# A helical minibinder on an Hpt domain

The covered surface of the target, an Hpt domain-containing protein from a Bdellovibrionales bacterium, ran from its N-terminus along its first helix and onto a neighboring one. The binder, an 89-residue miniprotein, lay against it with helices 1 and 3.

Target sequence: MNFDDMMKELRTEYLDSLPAKLRDLEKSLSQEDVDCLREDFHKLKGTGKTYGFPEISELGEVVERLLIQKPHSYAEVIPNAIGILRDIHRERSASRDFDLSEDGRFRSIRSLNL

Starting binder: SIFSLEDIEEAIRRYIDQINADPPNGATLRQVQQFRDQVEAYLDEVDAQADTEAEEQLVQQIKFLAGVADRLYEKVEAAIKASGGNLDN

Co-folded model of the target and the binder:
């Protein structure tokens, strides 16, 4: 019995939960529910790093801030953020790192922070 | 009682050491169940009062360790069943 193995199991469960979270984000987007979208990215900001995915927390922080400051930008921002999260899920499920800073969609999202 | 994240982690590691040294029984399972209840009570108390970002991050860290405690309970239960042991004792 090993503490690190139990932590790894929880991190895997968090990662495996991302497809369901993505479906919920798509539903909130279709409903134009900006408050729900903001809250979901707030939760991603708070959980990602804890579960071993600091790129999820960084994405969550940038998106949440944009939705607070420029809520009307959600229609441009959220499809890109969903695409990034989908790729994070794919790469991390294959035990590869994801470099958020090099992602053109993330750079586009950050450019809207004015 | 539980007063910190360090208390939770230390207790988990102590249970693991105990179980690795001696096969668990129903008393072990009840101790781990009581520990889970204490973690959940601590989580509920901190979550109810959380307001700042630092406090929200603490809540997430407690939730993570509560998840480890849940996994510990499941593994102890499985170990008792696999050995033909009695969950009640």
């Amino acid at each position: 019995m090993n503490f690190d193995d139990m932590m790894k199991e929880l991190r895997t469960e968090y990662l495996d939960s991302l497809p369901a979270k993505l479906r919920d984000l798509e539903k909130s987007l279709s409903q134009e529910d900006v408050d729900c979208l903001r809250e979901d990215f707030h939760k991603l900001k708070g959980t990602g790093k804890t579960y071993g995915f600091p790129e999820i927390s960084e994405l969550g922080e940038v998106v949440e801030r944009l939705l607070i400051q420029k809520p009307h930008s959600y229609a441009e921002v959220i499809p890109n953020a969903i695409g990034i999260l989908r790729d994070i899920h794919r790469e991390r499920s294959a035990s590869r790192d994801f470099d958020l800073s090099e992602d053109g969609r993330f750079r586009s999202i950050r450019s809207l922070n004015l | 009682s539980i007063f910190s994240l360090e208390d939770i982690e230390e207790a988990i590691r102590r249970y693991i050491d105990q179980i690795n040294a001696d096969p668990p029984n129903g008393a072990t399972l009840r101790q781990v169940q009581q520990f889970r209840d204490q973690v959940e009570a601590y989580l509920d108390e901190v979550d109810a009062q959380a307001d700042t970002e630092a406090e929200e991050q603490l809540v997430q860290q407690i939730k993570f360790l509560a998840g480890v405690a849940d996994r510990l309970y499941e593994k102890v239960e499985a170990a008792i069943k696999a050995s033909g042991g009695n969950l009640d004792n």

The target's Met1, Phe3, Met6, Met7, Leu10 and Tyr51 formed a largely nonpolar strip, bordered by Glu9, Glu13, Lys49 and Thr50. Each mutant was compared with the parent, the best design up to that point. All structures and binding changes were computed, not measured, with outcomes reflecting how a structure prediction model scored each interface.

## The middle of helix 3 and the target's N-terminal end

F64Y was predicted to weaken binding sharply. The binder's Phe64, on helix 3, had rested against the target's Met7, Leu10, Thr50 and Tyr51. Tyrosine kept those neighbors and added a hydrogen bond to the Met7 backbone, while binder Glu53 lost its salt bridge to target Lys45. Burying a hydroxyl in this greasy site may have cost more than the new bond repaid.

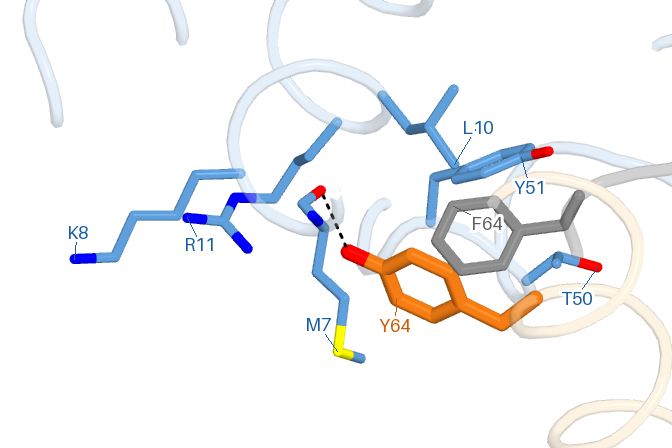
F64Y beside target Met7, Leu10, Thr50 and Tyr51, with the old side chain in gray, the new one in orange and target residues in blue. Dashes in these pictures mark polar contacts in a single prediction; some don't hold up in repeat predictions, and the text doesn't count them.

R13M, on helix 1, left computed binding essentially unchanged. Methionine leaned on the target's Phe3 just as arginine had, suggesting that the arginine's hydrocarbon stem mattered more than its charge.

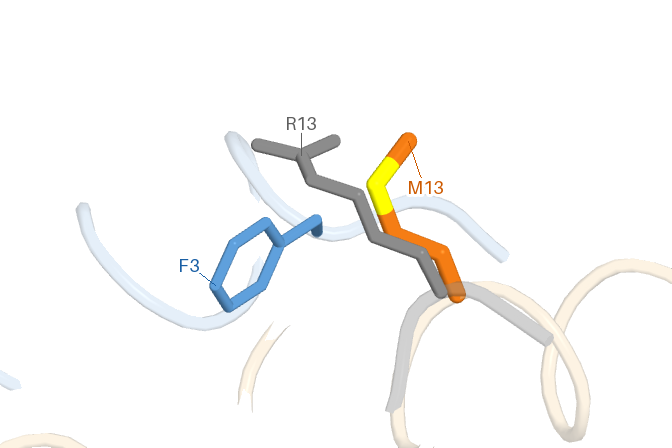
R13M next to the target's Phe3.

V76S, on helix 3, came out level with the parent in the prediction. Valine had only grazed the target's Met1, and serine did the same. Binder Leu72 and Lys75 each lost a contact nearby, at no evident cost.

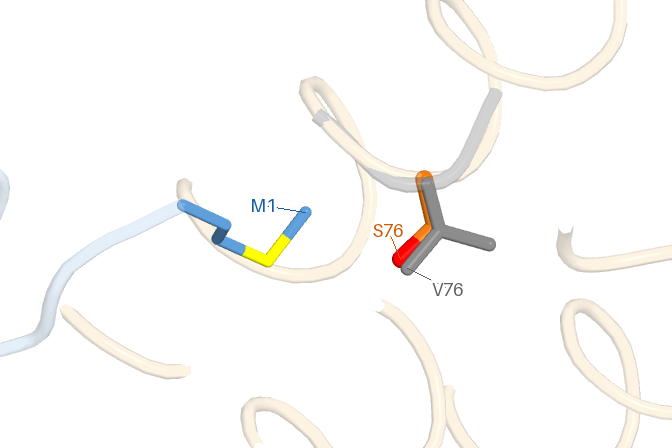
V76S near the target's Met1.

With I19A, on helix 1, computed binding went up. Alanine still touched the target's Met1, which now met binder Val76 in place of Leu72, and binder Phe64 reached target Arg11. The smaller side chain may have let the target's N-terminus settle more comfortably, although the contacts gave no firm explanation. This mutant became the parent.

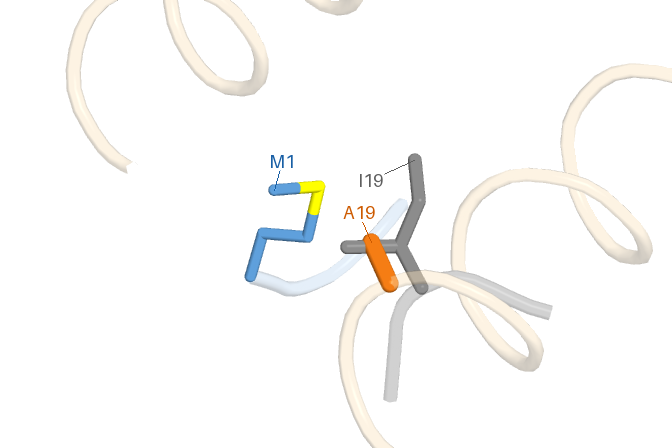
I19A beside the target's Met1.

R13S came out far behind in the prediction. Serine made no steady contact with the target, leaving Phe3 without one of its partners, and binder Val68 also parted from target Met6. Since methionine had been tolerated here, the loss probably reflected reach rather than charge.

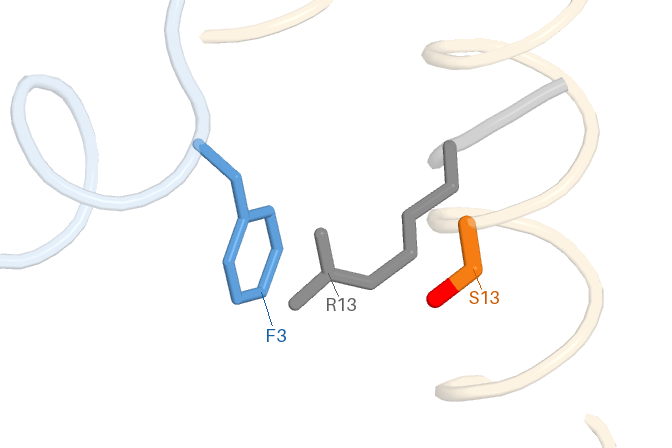
R13S with the target's Phe3.

## A binder loop and the rim at Met1

D51G made no appreciable difference to predicted binding. Neither aspartate nor glycine at this binder loop position held a steady contact with the target, so removing the charge left the interface as it was.

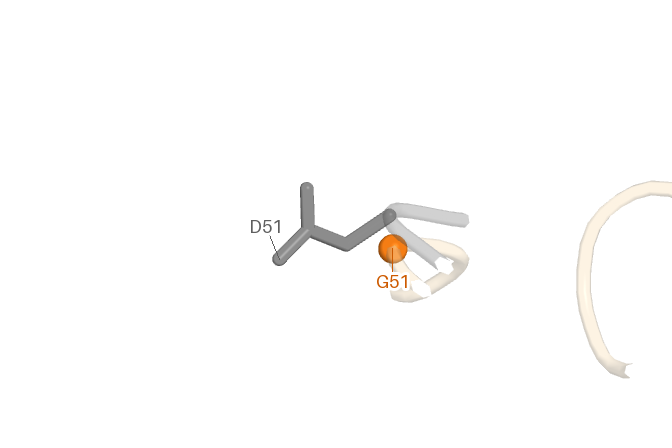
D51G, with no target residue close enough to be drawn.

N20W, on helix 1, was greatly inferior by the score. Asparagine had hydrogen-bonded to the backbone of the target's Met1. Tryptophan kept such a bond and also lay against Met1, but binder Ala19 and Val76 both lost touch with that residue. The bulky indole seemed to have displaced Met1 from its seat.

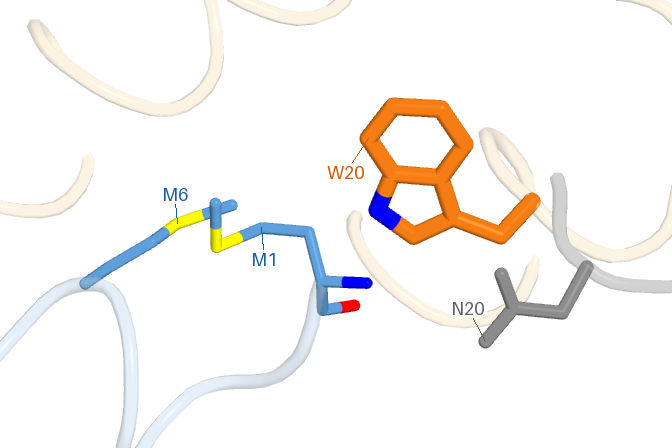
N20W near the target's Met1 and Met6.

## Helix 3 across Leu10, Thr50 and Tyr51

G67I was predicted to strengthen binding. Glycine had scarcely reached the target's Leu10, whereas isoleucine nestled against both Leu10 and Tyr51, plausibly filling a nonpolar gap. The surroundings shifted too: binder Gln60 replaced Gln57 as the hydrogen-bond partner of target Thr50, binder Leu65 met target Phe3, and the Glu53 salt bridge and Ala19 contact were lost. The mutation was carried forward with I19A in the new parent.

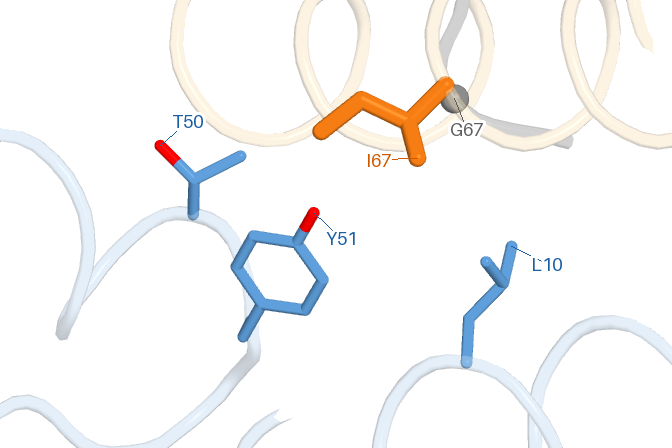
G67I with target Leu10, Thr50 and Tyr51, the old binder superimposed on the new pose.

Computed binding went down with I67R. Arginine still touched the target's Leu10 and formed a salt bridge with Glu13, but it traded packing against Tyr51 for a hydrogen bond. Binder Glu53 also drew near the like-charged target Glu61. The new polar bonds apparently could not replace nonpolar cover on the tyrosine ring.

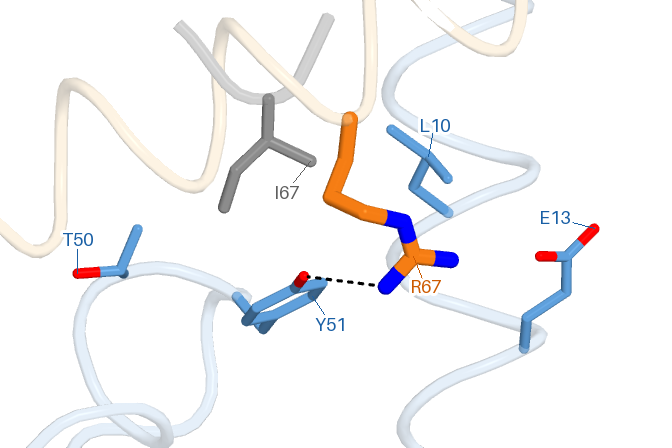
I67R among the target's Leu10, Glu13, Thr50 and Tyr51.

Q60N was neither superior nor inferior by the score. The shorter amide stayed against the target's Lys49 but gave up glutamine's hydrogen bonds to the Thr50 side chain and backbone. Those bonds seemed to add little, perhaps because water could satisfy the same groups.

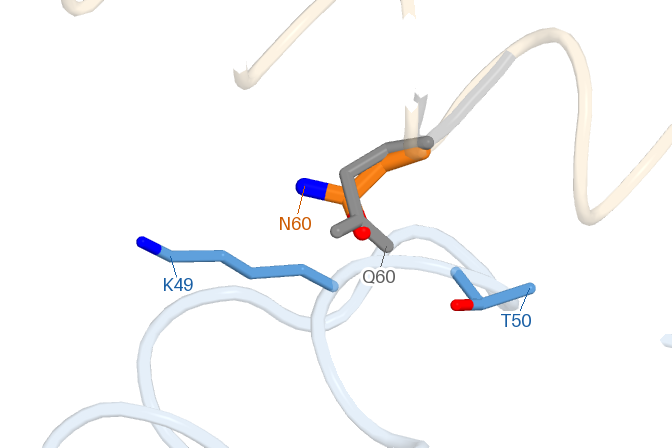
Q60N beside the target's Lys49 and Thr50.

## The pocket around Phe3

L65F, on helix 3, held computed binding about steady. Phenylalanine met the target's Phe3 as leucine had and found no further partner, so the aromatic pairing offered no apparent advantage.

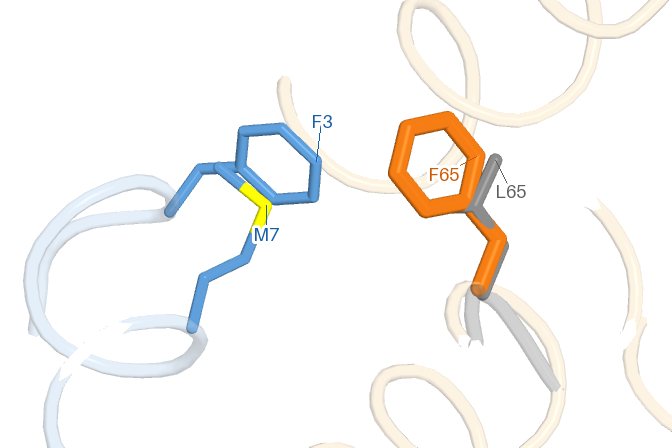
L65F near the target's Phe3 and Met7.

I12L, on helix 1, roughly tied with the parent in the prediction. Both isomers touched the target's Phe3. Binder Val68 gained target Met6 while binder Ile16 lost target Met1, and the position seemed indifferent to where its side chain branched.

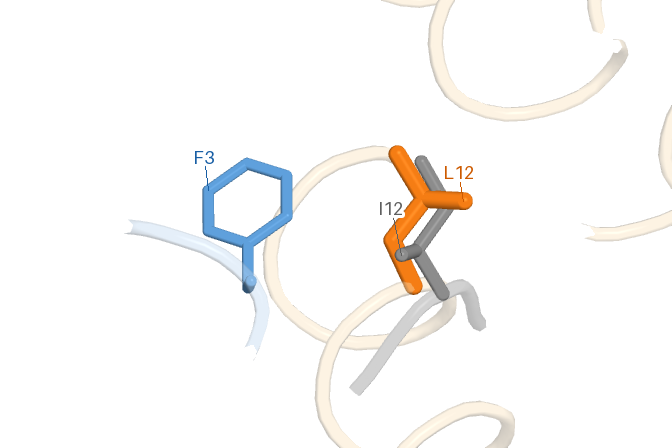
I12L against the target's Phe3.

V68F, on helix 3, was predicted to weaken binding. Valine had sat against the target's Phe3 and Leu10. The ring reached Met6 and Met7 as well, but binder Leu65 lost its contact with Phe3. The extra bulk probably crowded a site that valine already filled well.

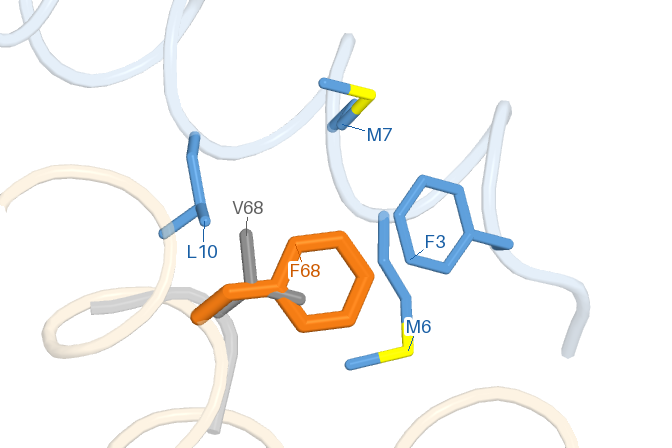
V68F among the target's Phe3, Met6, Met7 and Leu10.

## The patch beside Thr50 and Tyr51

F64Q came out behind in the prediction. Phenylalanine had spanned the target's Met7, Leu10, Arg11, Thr50 and Tyr51, whereas glutamine retained only Thr50, and binder Val68 slipped away from Leu10. Together with the tyrosine result, this suggested a site suited to a large, wholly nonpolar side chain.

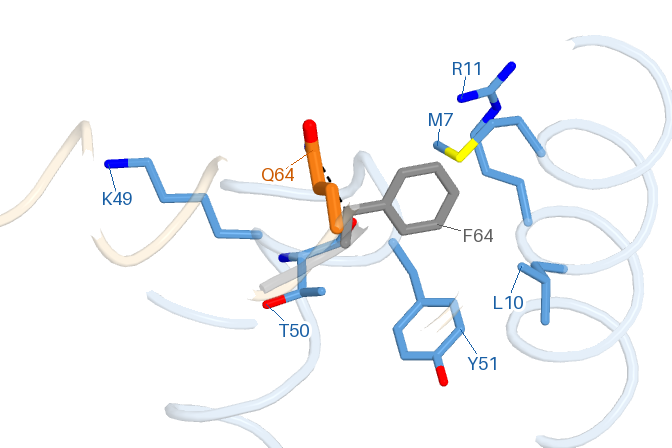
F64Q with the target's Met7, Leu10, Arg11, Lys49, Thr50 and Tyr51.

Predicted binding hardly moved with Q60S. Like asparagine, serine remained against the target's Lys49 without bonding to Thr50, further evidence that glutamine's hydrogen bonds were dispensable.

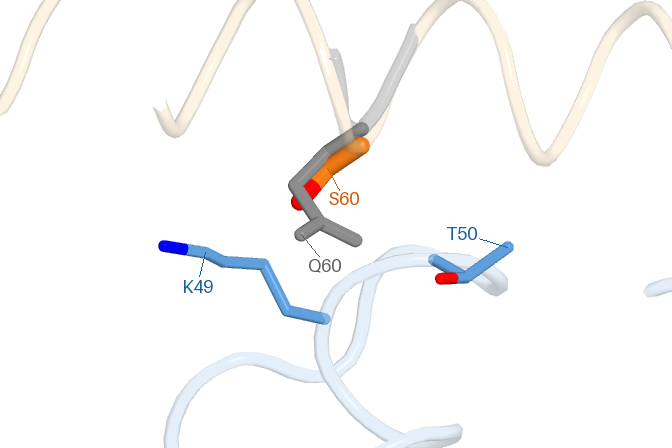
Q60S beside the target's Lys49 and Thr50.

I67L was on a par with the parent by the score. Leucine kept the packing on the target's Tyr51 but let go of Leu10, while binder Ala19 and Leu72 regained target Met1 and Met6, respectively. Nonpolar contact with Tyr51, which isoleucine and leucine shared and glycine and arginine lacked, thus appeared to be the useful feature.

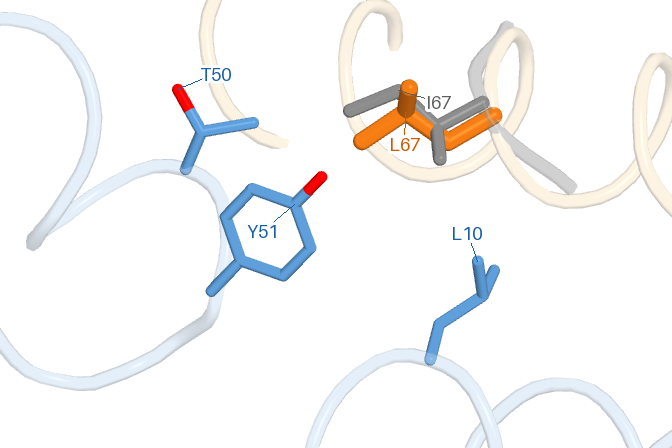
I67L near the target's Leu10, Thr50 and Tyr51.

## The interface as a whole

The best design carried I19A and G67I. It came out far ahead of the starting binder in the prediction, and its interface was modelled with confidence.

Final binder: SIFSLEDIEEAIRRYIDQANADPPNGATLRQVQQFRDQVEAYLDEVDAQADTEAEEQLVQQIKFLAIVADRLYEKVEAAIKASGGNLDN

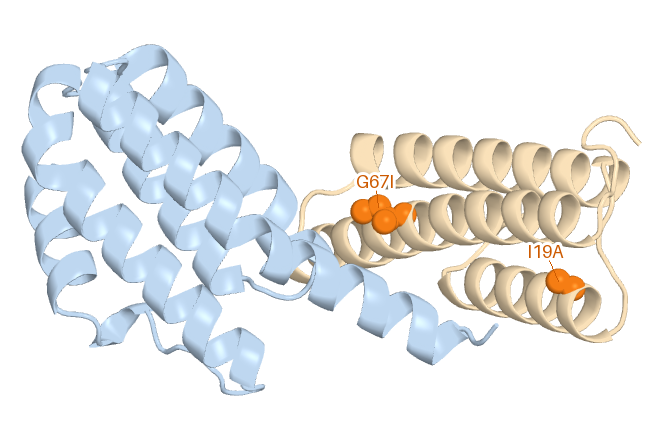
The final complex, with the target in pale blue, the binder in pale orange and the side chains that differ from the start as orange spheres.

The predictions favored a close-fitting nonpolar face built around three binder positions: phenylalanine at 64 over the target's Met7, Leu10 and Tyr51, isoleucine or leucine at 67 against Tyr51, and compact valine at 68 between Phe3 and Leu10. The target's Phe3 also called for a long side chain at binder position 13, charged or not, with more latitude among hydrophobic residues at 12 and 65. Beside the target's Met1, alanine was preferred at 19 and asparagine at 20.

Binder Ile16 lay across the target's N-terminal residues, and Arg71 and Lys75 formed salt bridges with the acidic border at Glu9 and, for Arg71, Glu13, but none of the three was varied. Binder positions 51, 60 and 76 tolerated the smaller residues tried. The predictions disfavored polar or charged groups at 64 and 67, even when they made new bonds, along with a short side chain at 13 and bulky rings at 20 or 68.